Researcher: The target is coenzyme PQQ biosynthesis protein PqqD from a Verrucomicrobiota bacterium.

Target sequence: MTSEAIPPEARPRLSRRARVQTDKVTGKPVLLYPEGVLLLNPTGHEIVKLCSGDATFEEIVTSLAGRYNLPAPKIAAEVSEYLERLRARNLLDLLPQPSDGGEDRRTA

Starting minibinder: DEDEDEDAAWLRAFYRELSDRTLDRQIERFRRLIQLYAYRYRRRRRRGGLSSEYLEDLEEYLFYYTWLFNNLLRVRAERRRRRRQ

Backbone model:
């Protein structure tokens, strides 16, 4: 049963219609978008900072697991749940792995 | 500073793409949200003894919804000036 999780090679990217801003007075991060605002708790802020489209889901999980000194599968479950909540609000895209330049791989 | 920040300009670019009907609907939606958070803030502040973090969150939502509302109003004012109304 591996079909419910975000693929390890997917690259989460914050929607171009959303932007992280840190309040200069409170220091609290928020996610701004044209229809509203979402306050970010510390965990959510760390996750969103890694959603540039450059890192794969696997890389994000590895980075956070190392930071919190916790097993990667445990972190993966929590990160996956958070990212799906953002996707449900249209605040996140999951980019596929780009082609690796070997187009002949599809012939096998 | 007192100058326009880039986040406001970025949001107004999206708002400029909205139809008049959608723009007006969003203005009314944010007005109601501001009223809601202002009511919640005043009610909870009067109770005393509450966690400052909870009141701080209400205040932050109120601030940002007001800021978004004002940016929508700016776009509507720009349209009215362009139409020479």
């Amino acid at each position: 049963m591996t079909s419910e999780a975000i693929p390890p090679e997917a690259r989460p990217r914050l929607s171009r219609r959303a932007r992280v801003q840190t309040d200069k007075v409170t220091g609290k991060p928020v996610l701004l978008y044209p229809e509203g605002v979402l306050l970010l708790n510390p965990t959510g802020h760390e996750i969103v900072k890694l959603c540039s489209g450059d890192a794969t889901f696997e890389e994000i999980v590895t980075s956070l697991a190392g930071r919190y000194n916790l097993p990667a599968p445990k972190i993966a479950a929590e990160v996956s749940e958070y990212l799906e909540r953002l996707r449900a609000r249209n605040l996140l895209d999951l980019l596929p792995q780009p082609s690796d330049g070997g187009e002949d791989r599809r012939t096998a | 500073d007192e100058d326009e920040d880039e986040d406001a300009a970025w949001l107004r670019a999206f708002y400029r793409e909205l139809s008049d009907r959608t723009l007006d609907r969003q203005i009314e939606r944010f007005r109601r949200l501001i009223q809601l958070y202002a009511y919640r803030y005043r009610r909870r502040r009067r109770r005393g003894g509450l966690s400052s973090e909870y009141l701080e969150d209400l205040e932050e939502y109120l601030f940002y919804y007001t800021w978004l509302f004002n940016n929508l109003l700016r776009v509507r004012a720009e349209r009215r000036r362009r139409r020479r109304q």

Modeller: All structures and binding effects here are predicted by computation, not measured in a laboratory.

Researcher: What's the binding verdict on tryptophan in place of the binder's Tyr61?

Modeller: Unfavorable: weaker predicted binding, so the starting design remains the baseline. Both rings lie against the target's Val37 and Leu39 from helix 3, but tryptophan drops the hydrogen bond to the Leu39 backbone. Binder Tyr64 also loses its bond to target Asp23. The larger ring may simply fit less well here.

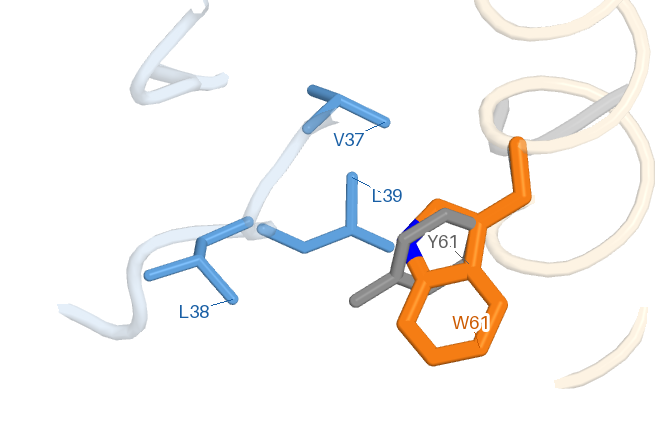
Tryptophan (orange) in place of binder Tyr61 (gray), with target Val37, Leu38 and Leu39 (blue). Dashes in these pictures mark polar contacts in a single prediction; the text follows the consensus of the predictions, so the two can differ.

Researcher: Verdict on leucine in place of Phe14 and methionine in place of Trp67 in the binder?

Modeller: Beneficial, by prediction, and this variant becomes the baseline. Leu14 in helix 1 still meets target Pro34, and Met67 in helix 3 still meets target Leu32, which binder Leu68 now reaches too. The gain comes despite binder Tyr61 and Tyr64 losing their hydrogen bonds to the target. Smaller hydrophobic side chains may let the helices settle better, though neither mutation can be credited alone.

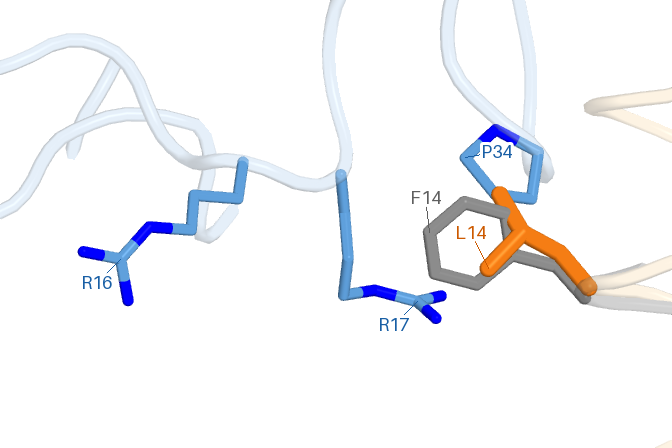
Leucine in place of binder Phe14, with target Arg16, Arg17 and Pro34.

Researcher: Does tyrosine in place of binder Leu18 undermine what the baseline already does well?

Modeller: No, it is predicted to keep pace, and the baseline stands. This loop leucine has no lasting contact with the target. Tyrosine adds a hydrogen bond to target Glu35, but binder Leu68 leaves target Leu32, so the changes may cancel.

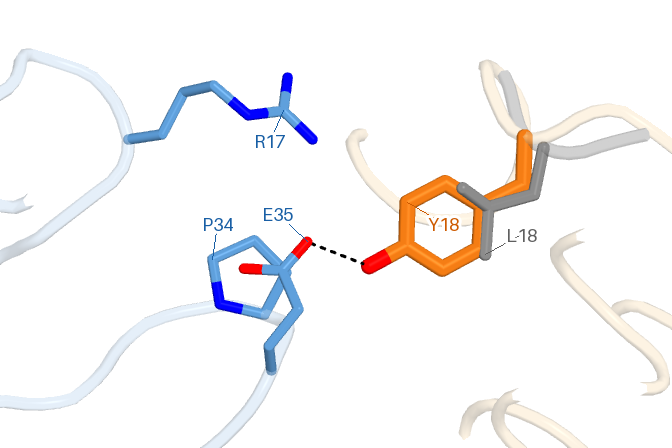
Tyrosine in place of binder Leu18, with target Arg17, Pro34 and Glu35.

Researcher: Tell me what tyrosine in place of Leu11 and methionine in place of Leu68 do to the binder's affinity.

Modeller: They lower predicted affinity sharply, so both leucines stay. Leu11 in helix 1 only grazes target Leu32, Tyr33 and Pro34, whereas tyrosine rests on Pro34. In helix 3, Met68 keeps target Gly36 but trades Leu32 for Val37. Binder Tyr64 gains contacts with target Asp23 and Leu32, which apparently cannot compensate. Either mutation could be responsible.

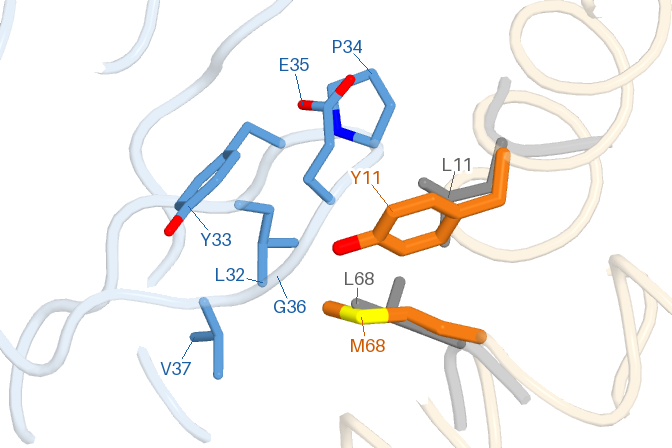
Tyrosine in place of binder Leu11 and methionine in place of Leu68, with target Leu32 through Val37.

Researcher: What's the binding verdict on phenylalanine in place of both Leu11 and Tyr65 in the binder?

Modeller: Unfavorable: much weaker predicted binding, and neither is kept. Phe11 presses against target Leu32, Tyr33 and Pro34, while Phe65 in helix 3 retains tyrosine's contact with Val37. However, binder Asp7 loses its hydrogen bond to target Gln21, and binder Trp10 comes off target Leu32. A ring at 11 may displace its neighbours, although the missing hydroxyl at 65 could also matter.

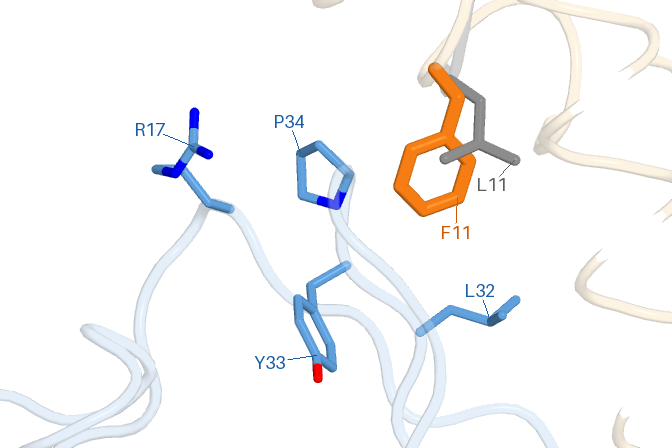
Phenylalanine in place of binder Leu11, with target Arg17, Leu32, Tyr33 and Pro34.

Researcher: Verdict on valine in place of binder Tyr64?

Modeller: Strongly detrimental in the prediction, so tyrosine stays. From helix 3, its ring spans Val30 and Val37 on the target's strands, while valine reaches only Val37. Although binder Leu11 gains contact with target Leu32, valine seems too short to cover this hydrophobic patch.

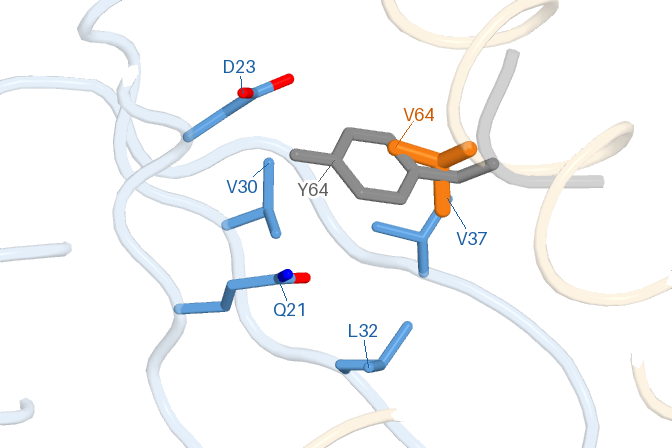
Valine in place of binder Tyr64, with target Val30, Leu32 and Val37.

Researcher: Does methionine in place of binder Glu60 undermine the baseline?

Modeller: No, modelled binding keeps pace, without displacing the baseline. Glu60 in helix 3 touches target Leu39 but sits near Asp23, another negative charge. Methionine removes that pairing and contacts target Asp23, Val30 and Leu39. Meanwhile, the salt bridge to target Lys28 passes from binder Glu56 to Glu53, and binder Asp57 and Tyr61 lose target Leu39, perhaps offsetting the relief.

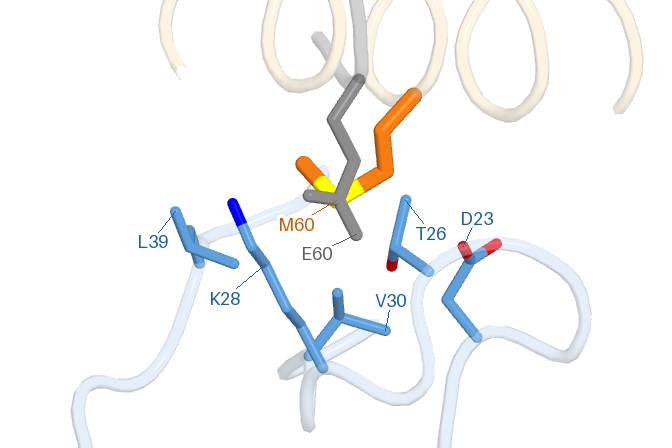
Methionine in place of binder Glu60, with target Asp23, Val30 and Leu39.

Researcher: Tell me what arginine in place of Tyr15 and phenylalanine in place of Asp57 do to the binder's affinity.

Modeller: They greatly lower expected affinity, and both are dropped. In the baseline, Tyr15 in helix 1 lies on target Pro34 and hydrogen bonds to its backbone, while Asp57 in helix 3 touches target Leu39. The variant cannot be placed reliably on the target, so its contacts offer no explanation.

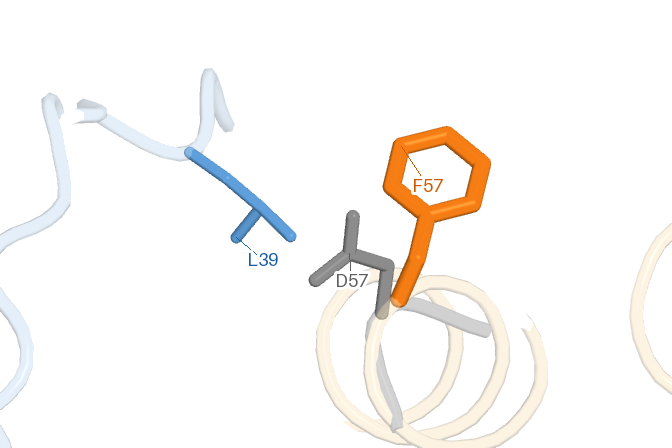
Phenylalanine in place of binder Asp57, overlaid on the earlier design's pose, with target Leu39.

Researcher: What's the binding verdict on isoleucine in place of binder Leu11?

Modeller: Indifferent: no real predicted change, so leucine remains. Isoleucine turns a glancing touch into steady contact with target Leu32. An aliphatic side chain of the same size seems to be tolerated.

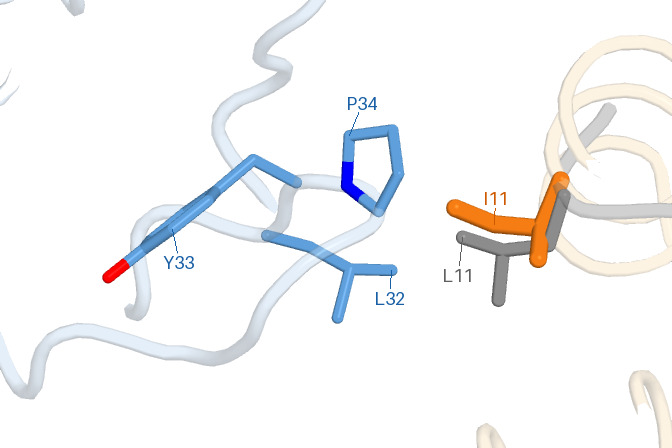
Isoleucine in place of binder Leu11, with target Leu32, Tyr33 and Pro34.

Researcher: Verdict on arginine in place of Phe30 and isoleucine in place of Tyr64 in the binder?

Modeller: Severely detrimental, as computed, and the baseline holds. Phe30 in helix 2 normally covers target Glu35 and Gly36, and Tyr64 covers target Val30 and Val37. No trustworthy arrangement emerges for the variant. The result agrees with valine's at 64, but the two mutations' effects cannot be separated.

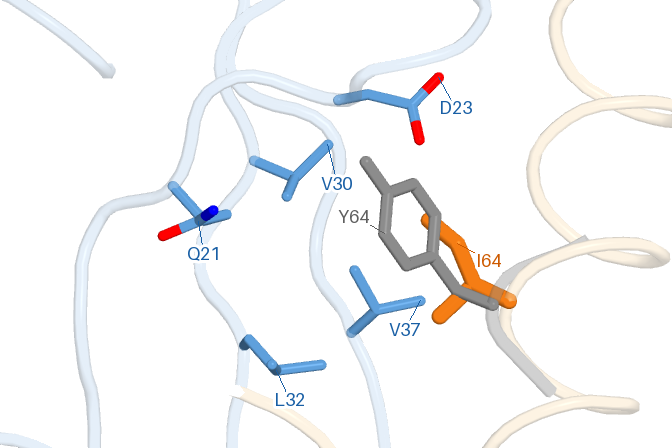
Isoleucine in place of binder Tyr64, with target Val30, Leu32 and Val37.

Researcher: Does isoleucine in place of binder Glu60 undermine what the baseline does well?

Modeller: No, it is predicted to build on it, giving a new baseline. Isoleucine removes the negative charge beside target Asp23 and nestles against Asp23, Thr26, Lys28 and Leu39. Binder Asp3 and Glu53 gain salt bridges to target Lys24 and Lys28 respectively, and binder Glu56 meets target Thr26. Since methionine also removes the charge without a gain, isoleucine's compact, branched shape probably contributes.

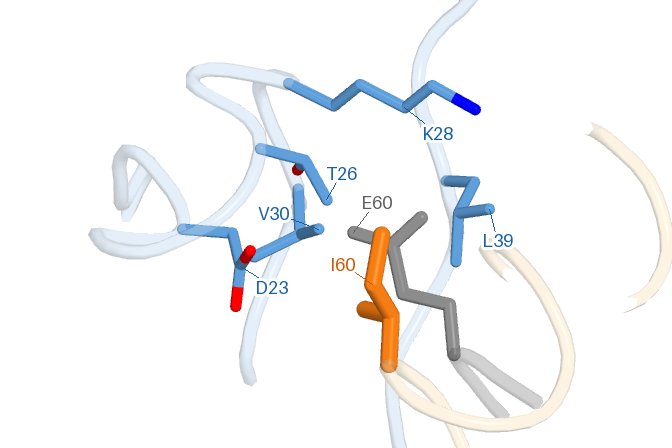
Isoleucine in place of binder Glu60, with target Asp23, Thr26, Lys28 and Leu39.

Researcher: Tell me what arginine in place of Ile60 and alanine in place of Leu72 do to the binder's affinity.

Modeller: They leave predicted affinity about unchanged, and neither carries forward. Arginine gives up target Thr26 but keeps Lys28 and Leu39, forms a salt bridge with Asp23, and hydrogen bonds to the backbone of Lys28 and Pro29. Position 72 in helix 3 makes no stable target contact either way. Binder Tyr65 and Met67 gain packing while Phe30, Tyr64 and Leu68 lose some, so the gains and losses may balance.

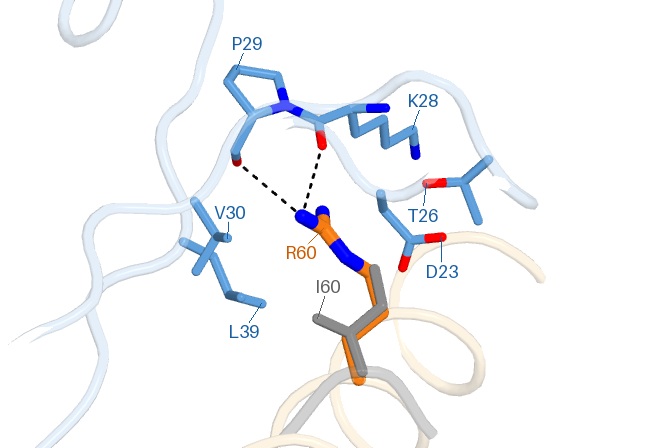
Arginine in place of binder Ile60, with target Asp23, Lys28, Pro29 and Leu39.

Researcher: What's the binding verdict on tyrosine in place of Trp10 and asparagine in place of Tyr64 in the binder?

Modeller: Unfavorable: far weaker modelled binding, so the baseline stays. Trp10 in helix 1 spreads over target Arg17, Ala18, Arg19 and Leu32. Tyrosine adds hydrogen bonds to the target's backbone at Arg16 and Arg17 but gives up Ala18 and Leu32. Asn64 keeps target Val37 and loses Val30 and Leu32, though binder Met67 picks up the latter. Reduced hydrophobic coverage at either position could explain the drop.

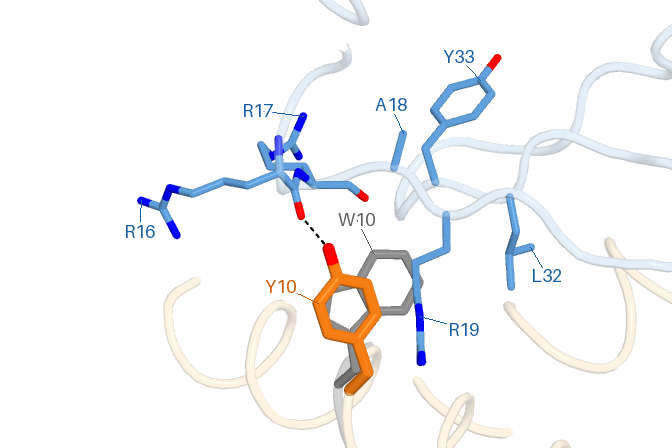
Tyrosine in place of binder Trp10, with target Arg16 through Arg19 and Leu32.

Researcher: Verdict on aspartate in place of binder Glu53?

Modeller: Neutral, by prediction, and glutamate is retained. Its salt bridge from helix 3 to target Lys28 fades to a marginal contact with the shorter aspartate. Binder Glu56 and Asp57 also pair with that lysine, which may make this bridge dispensable.

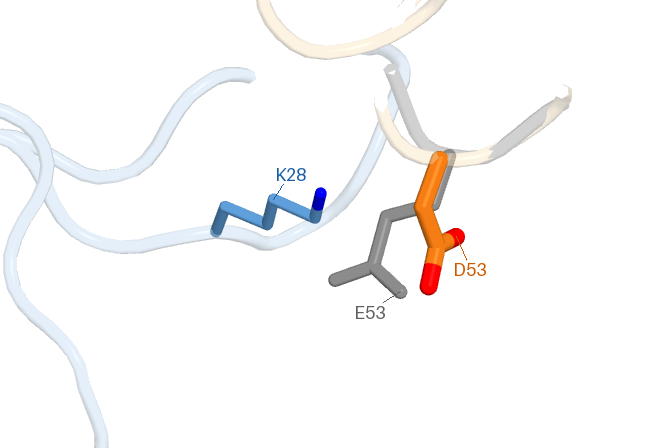
Aspartate in place of binder Glu53, with target Lys28.

Researcher: Does tyrosine in place of binder Leu11, on its own, undermine the baseline?

Modeller: Yes, it undermines predicted binding and is set aside. Leucine here just brushes target Pro34. Tyrosine reaches target Leu32 and Tyr33, but binder Trp10 loses target Ala18 and Leu32. Together with the earlier aromatic variants, this suggests that a ring at 11 disturbs the surrounding fit.

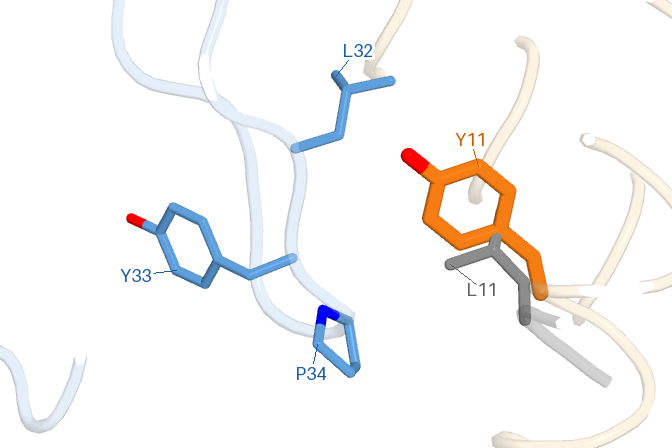
Tyrosine in place of binder Leu11, with target Leu32, Tyr33 and Pro34.

Researcher: Tell me what asparagine in place of binder Asp57 does to affinity.

Modeller: It leaves computed affinity essentially unchanged, so aspartate stays. A hydrogen bond replaces the salt bridge to target Lys28, and contact with Leu39 persists. Binder Glu4 takes over from Asp3 in pairing with target Lys24. A neutral polar group appears sufficient at 57.

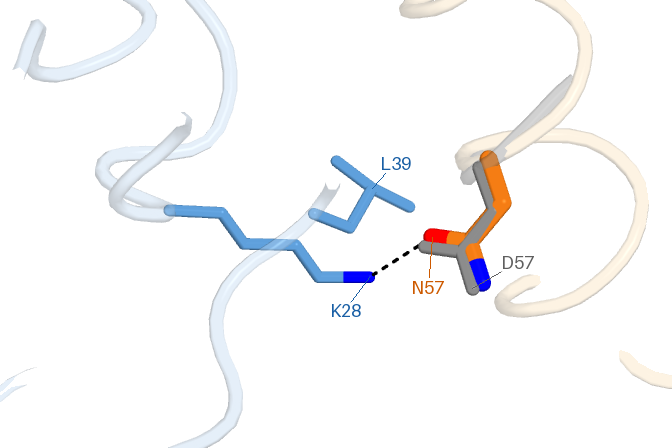
Asparagine in place of binder Asp57, with target Lys28 and Leu39.

Researcher: What's the binding verdict on valine in place of binder Leu68?

Modeller: Unfavorable: much weaker predicted binding, and leucine is kept. It sits against target Leu32 and Gly36, whereas valine only skims Leu32 and Pro34. Binder Tyr64 also loses target Leu32. Valine probably lacks the reach to hold this hydrophobic cluster together.

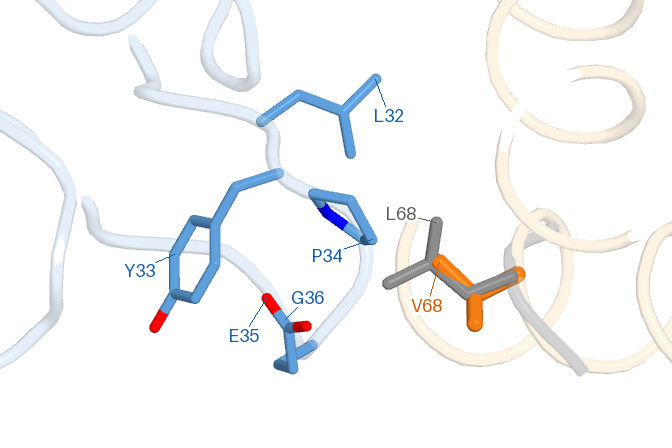
Valine in place of binder Leu68, with target Leu32, Pro34 and Gly36.

Researcher: Which design comes out best overall?

Modeller: The one with leucine in place of Phe14, isoleucine in place of Glu60 and methionine in place of Trp67. It is predicted to bind far better than the start, with a confidently modelled interface.

Final sequence: DEDEDEDAAWLRALYRELSDRTLDRQIERFRRLIQLYAYRYRRRRRRGGLSSEYLEDLEIYLFYYTMLFNNLLRVRAERRRRRRQ

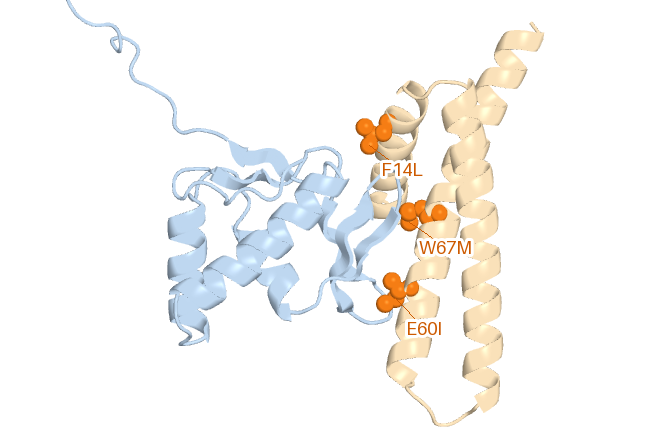
The final complex, with the target pale blue, the binder pale orange and its changed side chains Leu14, Ile60 and Met67 as orange spheres.

Researcher: What does this target want from a binder?

Modeller: The predictions favor hydrophobic coverage of the target's Val30, Leu32, Val37 and Leu39 by helix 3, with tyrosine at 61 and 64 and leucine at 68, flanked by Tyr65. At binder position 60, beside target Asp23, they prefer isoleucine to glutamate, and arginine may be an alternative. They also favor the smaller Leu14 and Met67 as a pair.

Binder Trp10 covers target Arg17 through Arg19, and binder Asp7 bonds to target Arg19 and Gln21. Binder Tyr15, Arg29 and Phe30 hold the target's Pro34 to Gly36 stretch. No variant isolates those contributions. Acidic binder residues face target Lys24 and Lys28, with room for conservative changes at 53 and 57.

The predictions argue against shortening 64 or 68, enlarging 61 to tryptophan, or putting a ring at 11, where leucine or isoleucine suffices. They favor preserving the existing hydrophobic fit, since extra hydrogen bonds bring no predicted gain in variants that also give up packing.